Antibody replacements against a DUF1508 domain-containing protein

The starting design is an antibody Fv set against a helix and an adjoining loop of a DUF1508 domain-containing protein from Hyphomicrobiales. All structures and binding effects here are computed, and only experiments could confirm them.

Target sequence: MVPDQNCVEFIFQREGAAKPMYKFEIYQDKAGEFRFRFKASNGETMFVSEGYKAKASAIHAIESIKRNSPGADTVDLSTMTA

Starting design: VH: QVQLVESGGGVVQPGRSLRLSCAASGFTFSSYGMHWVRQTPDRGLEWVAIIYSVSSLTFYADSVKGRFTISRDNYKNTLYLQMNSLRAEDTAVYFCAREGSEDDSDGYMFYWGQGTLVTVSS VL: DIQMTQSPSTLSASVGDRVTITCRASQSISNNLAWYQQKPGKAPKLLIYKASNLHTGVPSRFSGSGSGTEFTLTISGLQPDDFVTYYCLQNQDEYTFGQGTKVEIK

The two are predicted to dock like this:
């Protein structure tokens, strides 16, 4: 089996493939609340929201994530728990 | 202070088109969801459409789907409503309205213009 | 579609009265309801959002209550400027106005 040297080249040579497409998907859960999930371009779910009682609330949460995430702080709490 | 001024209303024959504009000032236009709402004496207020600020999602009332298009130009601070295939029942005063704060999850129309009259008649 | 039924259509009252206006939703909308006031020839003005939250600058004689399918707007001690039309609005899924309630001087 050939090592990952060729995999690095193929990563940069993915011309003509389906374009990467990150997306938010809004849906209703069994309780009728609105939720969204964020999907990576490979289709993997990166996270799922809590439930919202109004669809507009779910959409505004998505809007806020899009607006504020580039400037959001990252805090590593894994070193603060006993 | 927030100001919204609608224009482009007038008298037009059924089947024709009209484009409404809403000029916005006194706030960062690109940060807010924007609505169109219309009103007649006999039917009262009817929500028409929304365009969101970041995602550019649009939603329409069933009565206008496929005929009306909401859009925005953030450089001109202007909201638009393109109305095609106009019908007599589209006769109304058309208001534009802005949602609350940009991070507000309420989804309510906090500020309104004074409206522009559209009359669709033969 | 979520339908909103507002009652009464017309309400007669005197200055100083306490009045209530009711909106009923065709399905549960939780607290996703607003109340608007509209004076003749003017744009609507937000009074109450999320069923009970008073919008900034709105007099405290206005209050809202309810959740689920039944909601009320209460005006305690009617003033001359309050004899106008009121609308409810649901925003749980898209937007639907009630048909309005005109408050008239007796």
């Amino acid at each position: 089996m050939v090592p990952d040297q060729n995999c690095v080249e193929f990563i940069f040579q993915r011309e003509g493939a389906a374009k990467p497409m990150y997306k938010f998907e809004i849906y209703q859960d069994k309780a009728g609340e609105f939720r969204f999930r964020f999907k990576a371009s490979n289709g993997e779910t990166m996270f799922v929201s809590e439930g919202y009682k109004a669809k507009a609330s779910a959409i505004h949460a998505i809007e806020s994530i899009k607006r504020n995430s580039p400037g959001a702080d990252t805090v590593d709490l894994s070193t603060m728990t006993a | 202070q927030v100001q919204l001024v609608e224009s482009g209303g007038g008298v037009v024959q059924p089947g024709r088109s009209l484009r409404l504009s809403c000029a916005a000032s006194g706030f960062t236009f690109s940060s807010y969801g924007m609505h169109w709402v219309r009103q007649t004496p006999d039917r009262g207020l009817e929500w028409v459409a929304i365009i969101y600020s970041v995602s550019s999602l649009t939603f329409y009332a069933d009565s206008v789907k496929g005929r009306f298009t909401i859009s925005r130009d953030n450089y001109k601070n202007t909201l638009y409503l393109q109305m095609n295939s106009l019908r007599a029942e589209d006769t109304a005063v058309y208001f534009c309205a802005r949602e609350g704060s940009e991070d507000d999850s309420d989804g309510y129309m906090f500020y309104w213009g004074q409206g522009t009259l559209v009359t669709v008649s033969s | 579609d979520i339908q909103m039924t507002q009652s009464p259509s017309t309400l007669s009252a005197s200055v100083g009265d306490r009045v209530t206006i009711t909106c009923r939703a065709s399905q549960s909308i939780s607290n996703n309801l607003a109340w608007y006031q509209q004076k003749p020839g003017k744009a609507p003005k937000l009074l109450i959002y999320k069923a009970s939250n008073l919008h900034t600058g709105v007099p405290s004689r206005f209050s809202g209550s309810g959740s689920g399918t039944e909601f009320t707007l209460t005006i305690s001690g009617l003033q001359p400027d309050d004899f106008v039309t009121y609308y409810c609005l649901q925003n749980q899924d898209e937007y639907t106005f009630g048909q309005g309630t005109k408050v008239e001087i007796k």

Numbering is sequential along each chain. H: and L: mark the antibody's heavy and light chains, and unprefixed residues are the target's. CDR-H2 lies along the helix from Ile59 to Arg67, and H:Glu99 of CDR-H3 hydrogen-bonds to His60. The light chain meets Phe34 and the stretch from Lys53 to Lys55, where L:Asp93 forms a salt bridge with Lys55. Each mutant is compared with the parent, the best design so far.

True or false: H:Leu57Pro with H:Phe59Asp, at two CDR-H2 residues resting on Ile59, changes binding very little. False; predicted binding deteriorates. The mutant cannot be placed reliably on the target. Aspartate is a poor partner for isoleucine and proline constrains the backbone, so either could disturb this hydrophobic contact.

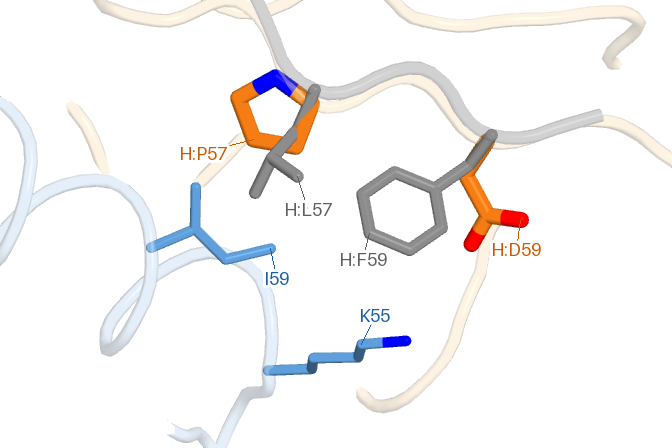
H:Leu57Pro and H:Phe59Asp near Lys55 and Ile59, with old side chains in gray, new ones in orange and target residues in blue. In every panel, a dashed line is a polar contact in that particular model; the discussion ignores those that don't recur across predictions.

H:Tyr52 in CDR-H2 lies against Ile59 and His60, while H:Asp103 in CDR-H3 has no lasting contact. Does H:Tyr52Asp with H:Asp103Glu cost us anything? Yes, much of the predicted binding is lost. No dependable arrangement emerges. Trading a large ring for a small charge beside Ile59 is the likelier cause, though the two are not separated.

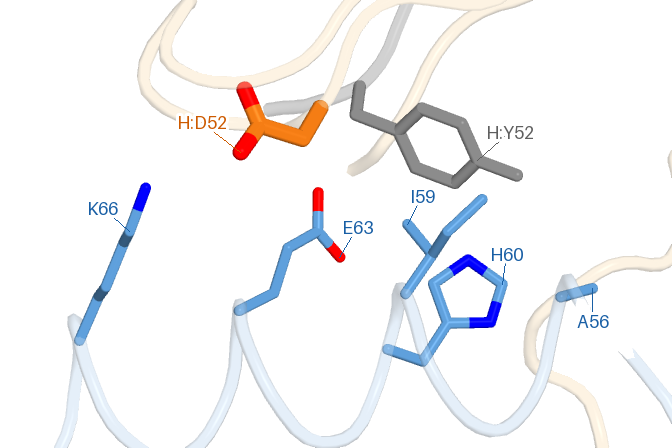
H:Tyr52Asp with Ala56, Ile59, His60, Glu63 and Lys66.

Tell me if H:Tyr52Trp with H:Val54His compromises binding, given that the tyrosine covers Ile59 and His60, and the valine touches Glu63 and Lys66. No, predicted binding is intact, and the parent stays. Tryptophan adds Ala56 and Glu63, while histidine reaches Arg67 and gains a backbone hydrogen bond with Lys66. However, H:Ser53 loses side-chain hydrogen bonds to Glu63 and Arg67, so gains and losses may cancel.

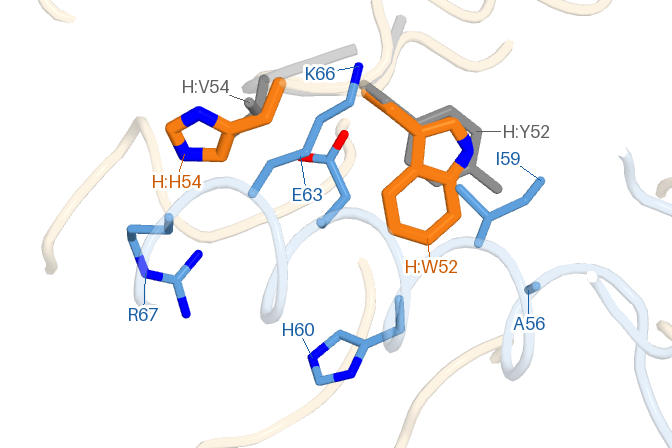
H:Tyr52Trp and H:Val54His along the helix from Ala56 to Arg67.

Suppose H:Tyr52Gln were introduced at that same contact with Ile59 and His60, along with L:Tyr95Phe, at a CDR-L3 residue that grazes Ala56. What would happen to binding? It would probably weaken sharply. The modelled complex is too uncertain to read. Glutamine lacks a broad aromatic face, which plausibly matters more than the light chain's lost hydroxyl.

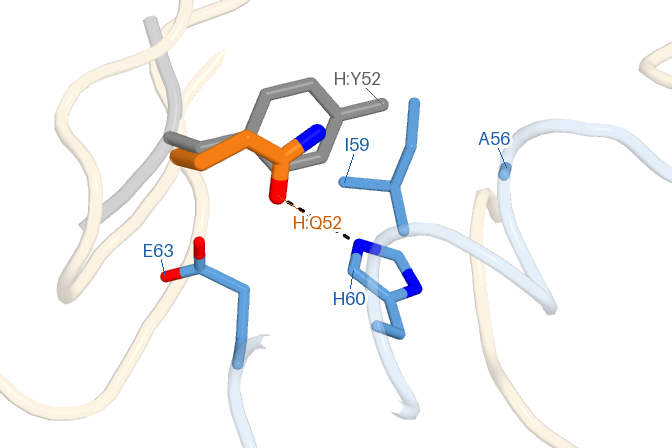
H:Tyr52Gln with Ala56, Ile59, His60 and Glu63.

True or false: H:Tyr52Phe, over Ile59 and His60, with H:Asp106Arg, at a CDR-H3 residue brushing His60, changes binding very little. False; computed binding deteriorates. Phenylalanine keeps the old contacts and adds Ala56 and Glu63. Arginine engages His60 but brings positive charge close to Arg67, and L:Asp93 leaves Phe34. Repulsion may contribute, as may the missing tyrosine hydroxyl.

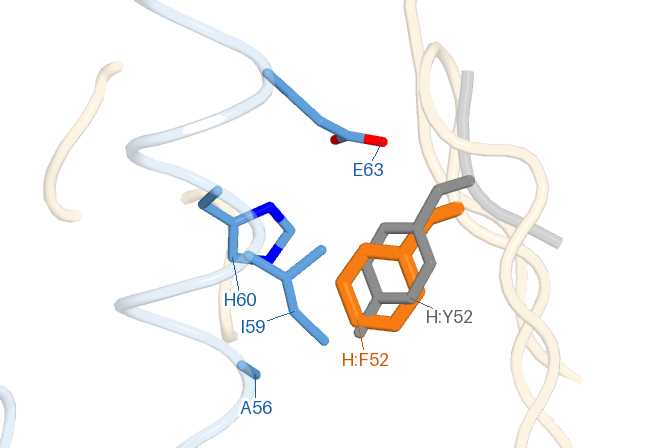
H:Tyr52Phe with Ala56, Ile59, His60 and Glu63.

Does H:Ser105Asp with H:Asp106Ile, at CDR-H3 residues that only skim His60, cost us anything? No cost; predicted binding holds, and the parent is kept. Isoleucine settles against His60, while the new aspartate finds no regular partner. Position H:106 apparently need not be acidic, at least with an acid next door.

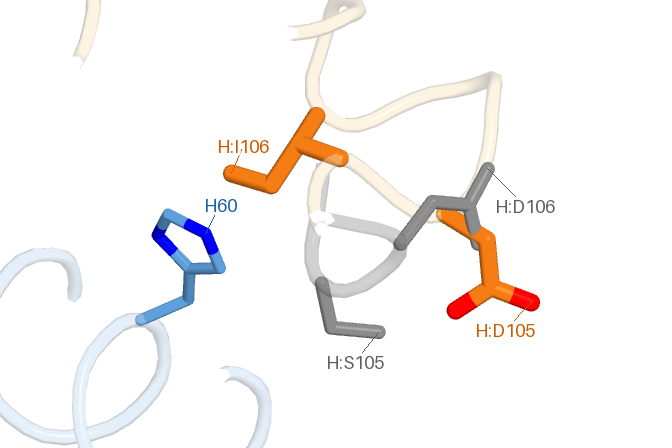
H:Ser105Asp and H:Asp106Ile near His60.

Tell me if H:Tyr52Ile, over Ile59 and His60, compromises binding when paired with H:Gly107Tyr, at a CDR-H3 residue just within reach of Ala56 and His60. Yes, predicted binding is compromised. The mutant has no trustworthy placement. A branched side chain may not substitute for a flat ring, or tyrosine may crowd the space that glycine leaves.

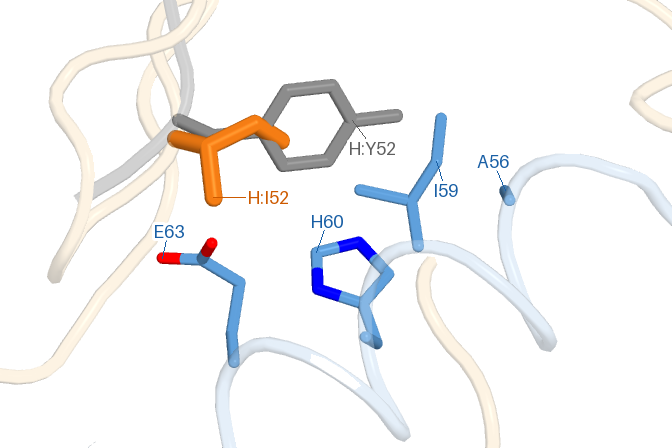
H:Tyr52Ile with Ala56, Ile59, His60 and Glu63.

H:Ser105 brushes His60, and L:Gln92 in CDR-L3 shares a backbone hydrogen bond with Lys55. What would H:Ser105Thr with L:Gln92Trp do to binding? It would probably weaken. Threonine meets His60 and bonds through its backbone to Ser57. Tryptophan keeps the Lys55 bond, adds one to the Lys53 backbone and leans on Phe34, which L:Asp93 no longer touches. These mostly added contacts do not explain the decline.

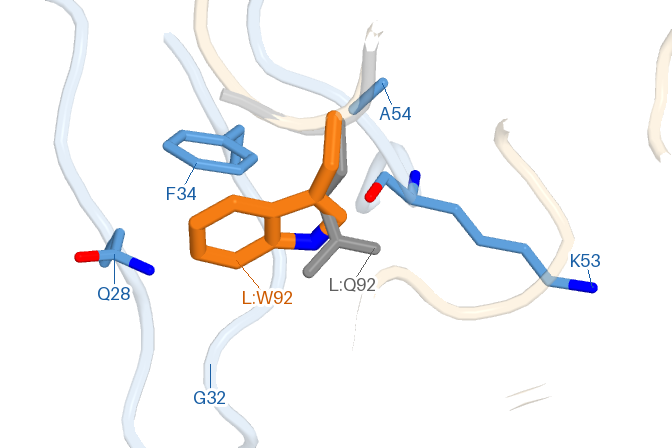
L:Gln92Trp with Gln28, Gly32, Phe34, Lys53 and Ala54.

H:Ser53 hydrogen-bonds to Glu63 and Arg67, while L:Asn32 in CDR-L1 bonds to the Lys53 backbone and touches Ala54. True or false: H:Ser53Arg with L:Asn32Asp changes binding very little. False; predicted binding deteriorates greatly. No reliable complex is found. Arginine could repel Arg67, and aspartate cannot donate a side-chain hydrogen bond as asparagine does.

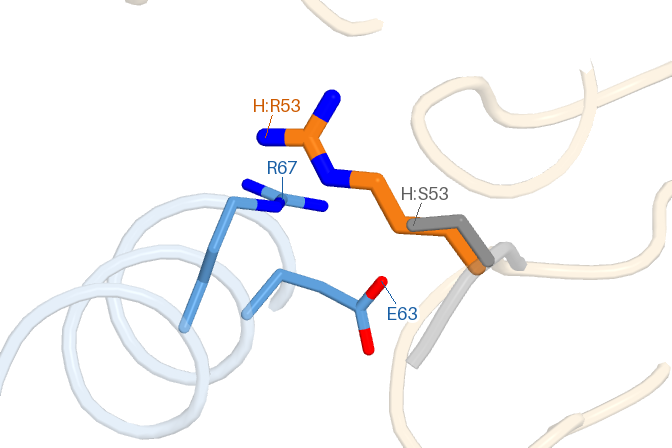
H:Ser53Arg near Glu63 and Arg67, with the mutant overlaid on the parent's pose.

H:Ser31 in CDR-H1 grazes Arg67, and H:Val54 touches Glu63 and Lys66. Does H:Ser31Asp with H:Val54His cost us anything? No, it gains predicted binding and becomes the parent. Aspartate forms a salt bridge and a backbone hydrogen bond with Arg67, which histidine also reaches. H:Asp106 gains a bond to Ser57, while H:Ser53 again loses its side-chain bonds. Charge pairing is a plausible reason, since the histidine brought no net gain alongside H:Tyr52Trp, but neither replacement is tested alone.

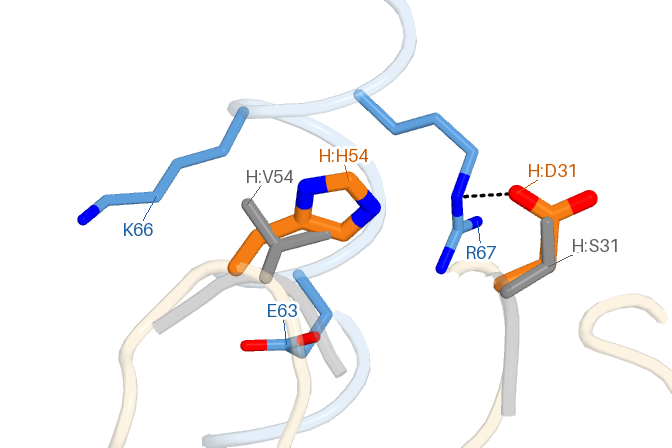
H:Ser31Asp and H:Val54His with Glu63, Lys66 and Arg67.

H:Tyr52 now rests on Ile59 and Glu63, and L:Gln92 keeps its backbone bond with Lys55. Tell me if H:Tyr52His with L:Gln92Ile compromises binding. Yes, predicted binding is severely compromised. The mutant's position is uncertain. A smaller, more polar ring may cover Ile59 poorly, or branching at L:92 may disturb the backbone pairing.

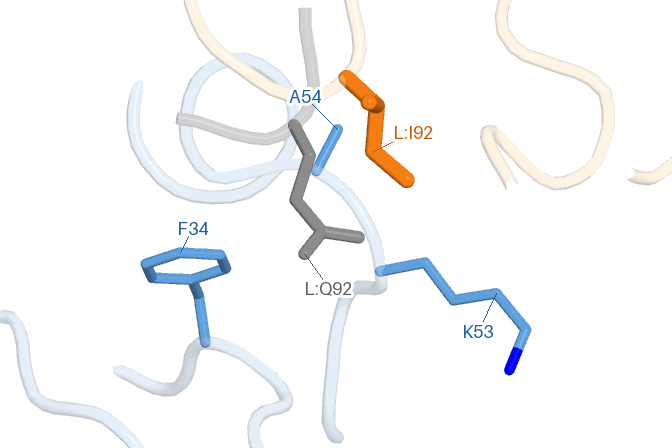
L:Gln92Ile with Phe34, Lys53 and Ala54.

Suppose H:Ser53Ala and H:Glu99Ser were introduced, where the serine's backbone bonds to Glu63 and the glutamate bonds to His60. What would happen to binding? It would probably weaken. Alanine keeps the backbone bond, but the short serine at H:99 loses His60, a possible cause. Other contacts shift too: H:His54 and L:Gln92 gain bonds, while H:Asp106 and L:Asn32 lose theirs and L:Asp93 leaves Phe34.

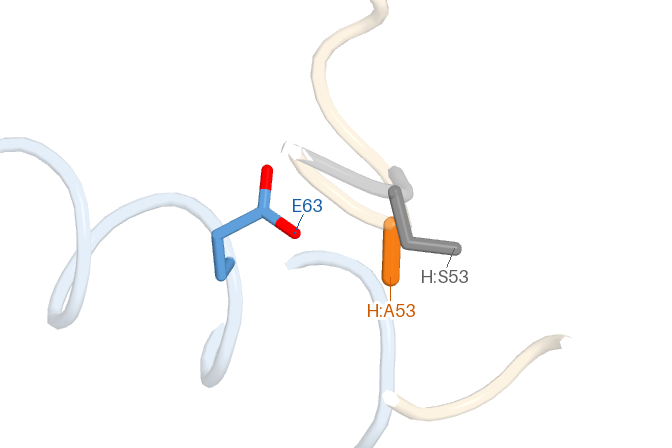
H:Ser53Ala beside Glu63.

True or false: H:Asp106Ser with L:Gln92Asn, at residues hydrogen-bonded to Ser57 and Lys55 respectively, changes binding very little. False; modelled binding deteriorates. Serine touches His60 but drops the Ser57 bond, while asparagine keeps the backbone link to Lys55. The lost bond may matter here, though the shorter side chain at L:92 could also contribute.

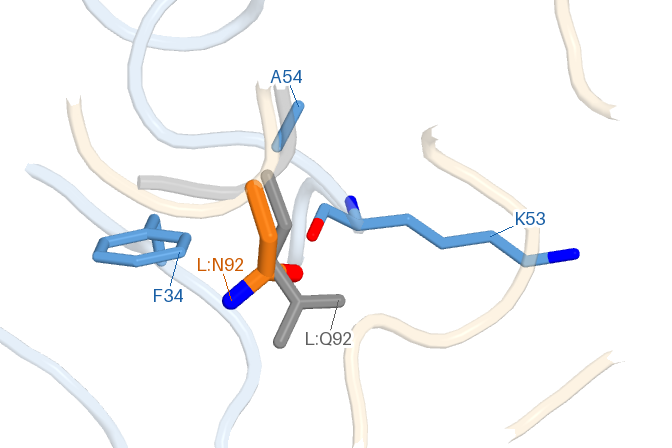
L:Gln92Asn with Phe34, Lys53 and Ala54.

Does H:Tyr52Phe, against Ile59 and Glu63, cost us anything when joined by H:Ser56Gly, at a CDR-H2 residue skimming Glu63? Yes, predicted binding falls steeply. No dependable placement remains. Phenylalanine held its contacts in an earlier mutant, so added flexibility from glycine may be involved, although both mutants lacking just this hydroxyl at H:52 fare poorly.

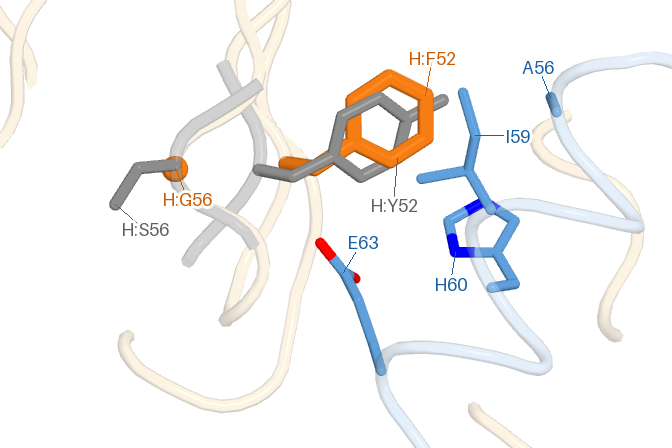
H:Tyr52Phe and H:Ser56Gly with Ala56, Ile59, His60 and Glu63.

H:Ser53 holds Glu63 only through its backbone, and L:Glu94 in CDR-L3 has no lasting contact. Tell me if H:Ser53Phe with L:Glu94Asp compromises binding. It doesn't; it strengthens predicted binding, and this mutant becomes the parent. Phenylalanine spreads over His60, Glu63, Ser64 and Arg67, and its backbone bonds to Arg67, as does that of H:Ser30. H:Asp106 lies against Ser57 and His60, while H:Leu57 leaves Ile59 and L:Ser30 leaves Lys53. L:Asp94 still has no partner, so the ring's coverage of the helix is the likelier, though unproven, explanation.

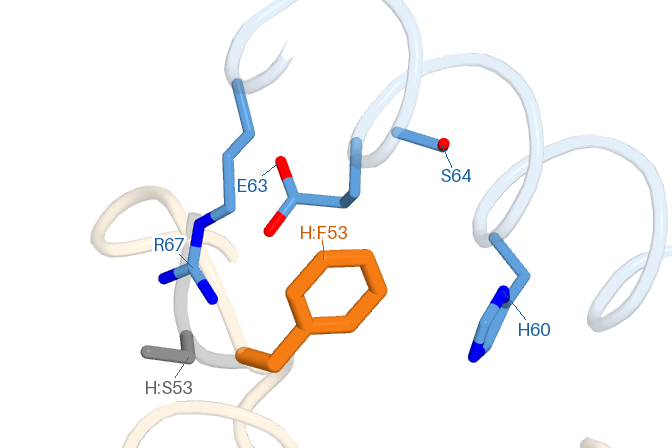
H:Ser53Phe with His60, Glu63, Ser64 and Arg67, with the earlier binder overlaid on the new pose.

Suppose H:Ser30Pro and H:Glu99Thr were introduced, where the CDR-H1 serine's backbone bonds to Arg67 and the glutamate now just brushes His60. What would happen to binding? It would probably weaken. Proline keeps the Arg67 bond, but threonine makes no regular contact. H:Asp106 leaves Ser57 and His60 as H:Ser105 moves against His60, suggesting that H:Glu99 may help position CDR-H3.

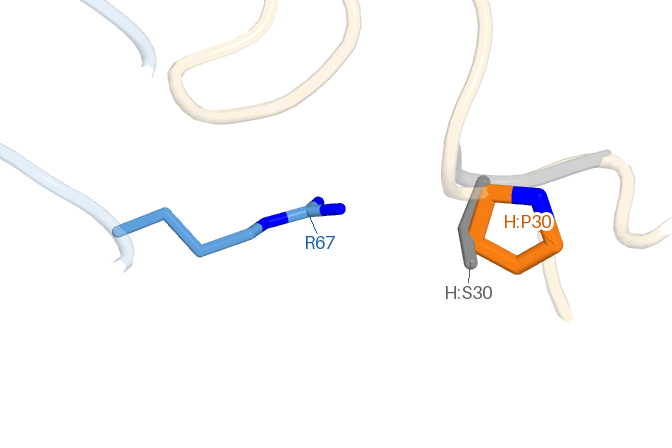
H:Ser30Pro beside Arg67.

H:Asp106 lies against Ser57 and His60, and L:Gln92 touches Phe34 while bonding to the Lys55 backbone. True or false: H:Asp106Ala with L:Gln92Arg changes binding very little. False; predicted binding improves, and both replacements are kept. Arginine retains the old contacts and adds hydrogen bonds to Gln28 and the Gly32 backbone. Alanine nestles against Ala56 and His60, while H:Ser101 bonds to His60 and H:Asp103 to Ser57 and His60. Arginine's reach and a resettled CDR-H3 may both contribute.

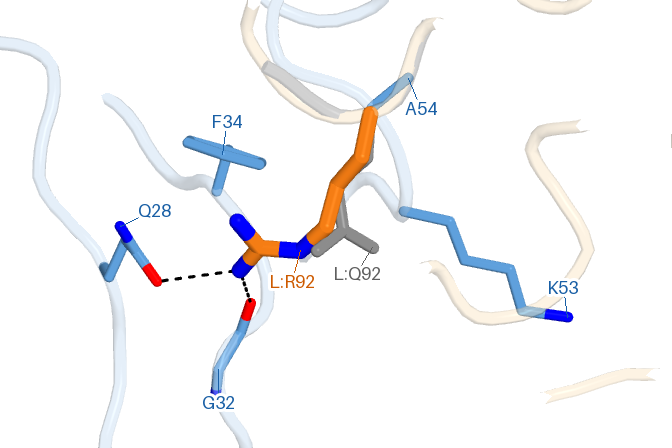
L:Gln92Arg with Gln28, Gly32, Phe34, Lys53 and Ala54.

This last mutant is the best overall, carrying H:Ser31Asp, H:Ser53Phe, H:Val54His, H:Asp106Ala, L:Gln92Arg and L:Glu94Asp. It is predicted to bind far better than the starting design, with moderate confidence in the modelled interface.

Final design: VH: QVQLVESGGGVVQPGRSLRLSCAASGFTFSDYGMHWVRQTPDRGLEWVAIIYFHSSLTFYADSVKGRFTISRDNYKNTLYLQMNSLRAEDTAVYFCAREGSEDDSAGYMFYWGQGTLVTVSS VL: DIQMTQSPSTLSASVGDRVTITCRASQSISNNLAWYQQKPGKAPKLLIYKASNLHTGVPSRFSGSGSGTEFTLTISGLQPDDFVTYYCLQNRDDYTFGQGTKVEIK

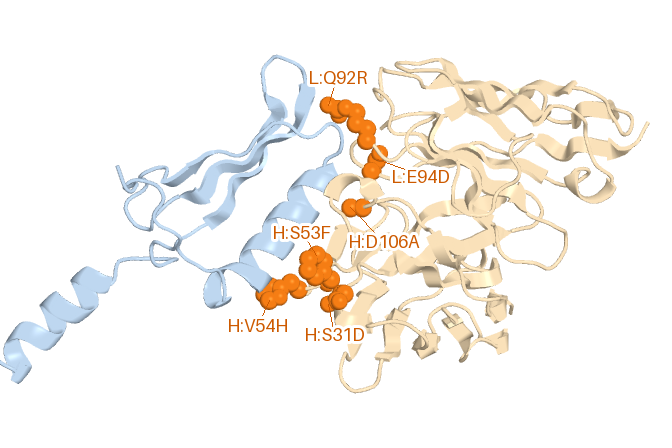
The final complex, with the target in pale blue, the binder in pale orange and side chains that differ from the start as orange spheres.

The predictions favor covering the target's helix with rings: tyrosine at H:52 and phenylalanine at H:59 against Ile59, phenylalanine at H:53 between His60 and Arg67, and histidine at H:54 beside Glu63, Lys66 and Arg67. Around them, they favor an acid at H:31 for Arg67, serine at H:55 for Glu63, and a small side chain at H:106 with H:Ser101 and H:Asp103 bonding to His60. In the light chain they favor a long hydrogen-bond donor at L:92 reaching Gln28 and Gly32, an acid at L:93 for Lys55, and asparagine at L:32 for the Lys53 backbone.

The predictions argue against small or charged side chains beside Ile59, arginine near Arg67 and shortening H:Glu99. At H:52, tryptophan is the only substitute found in a mutant that holds its ground. Because every replacement comes paired with another, these single-position preferences remain inferences.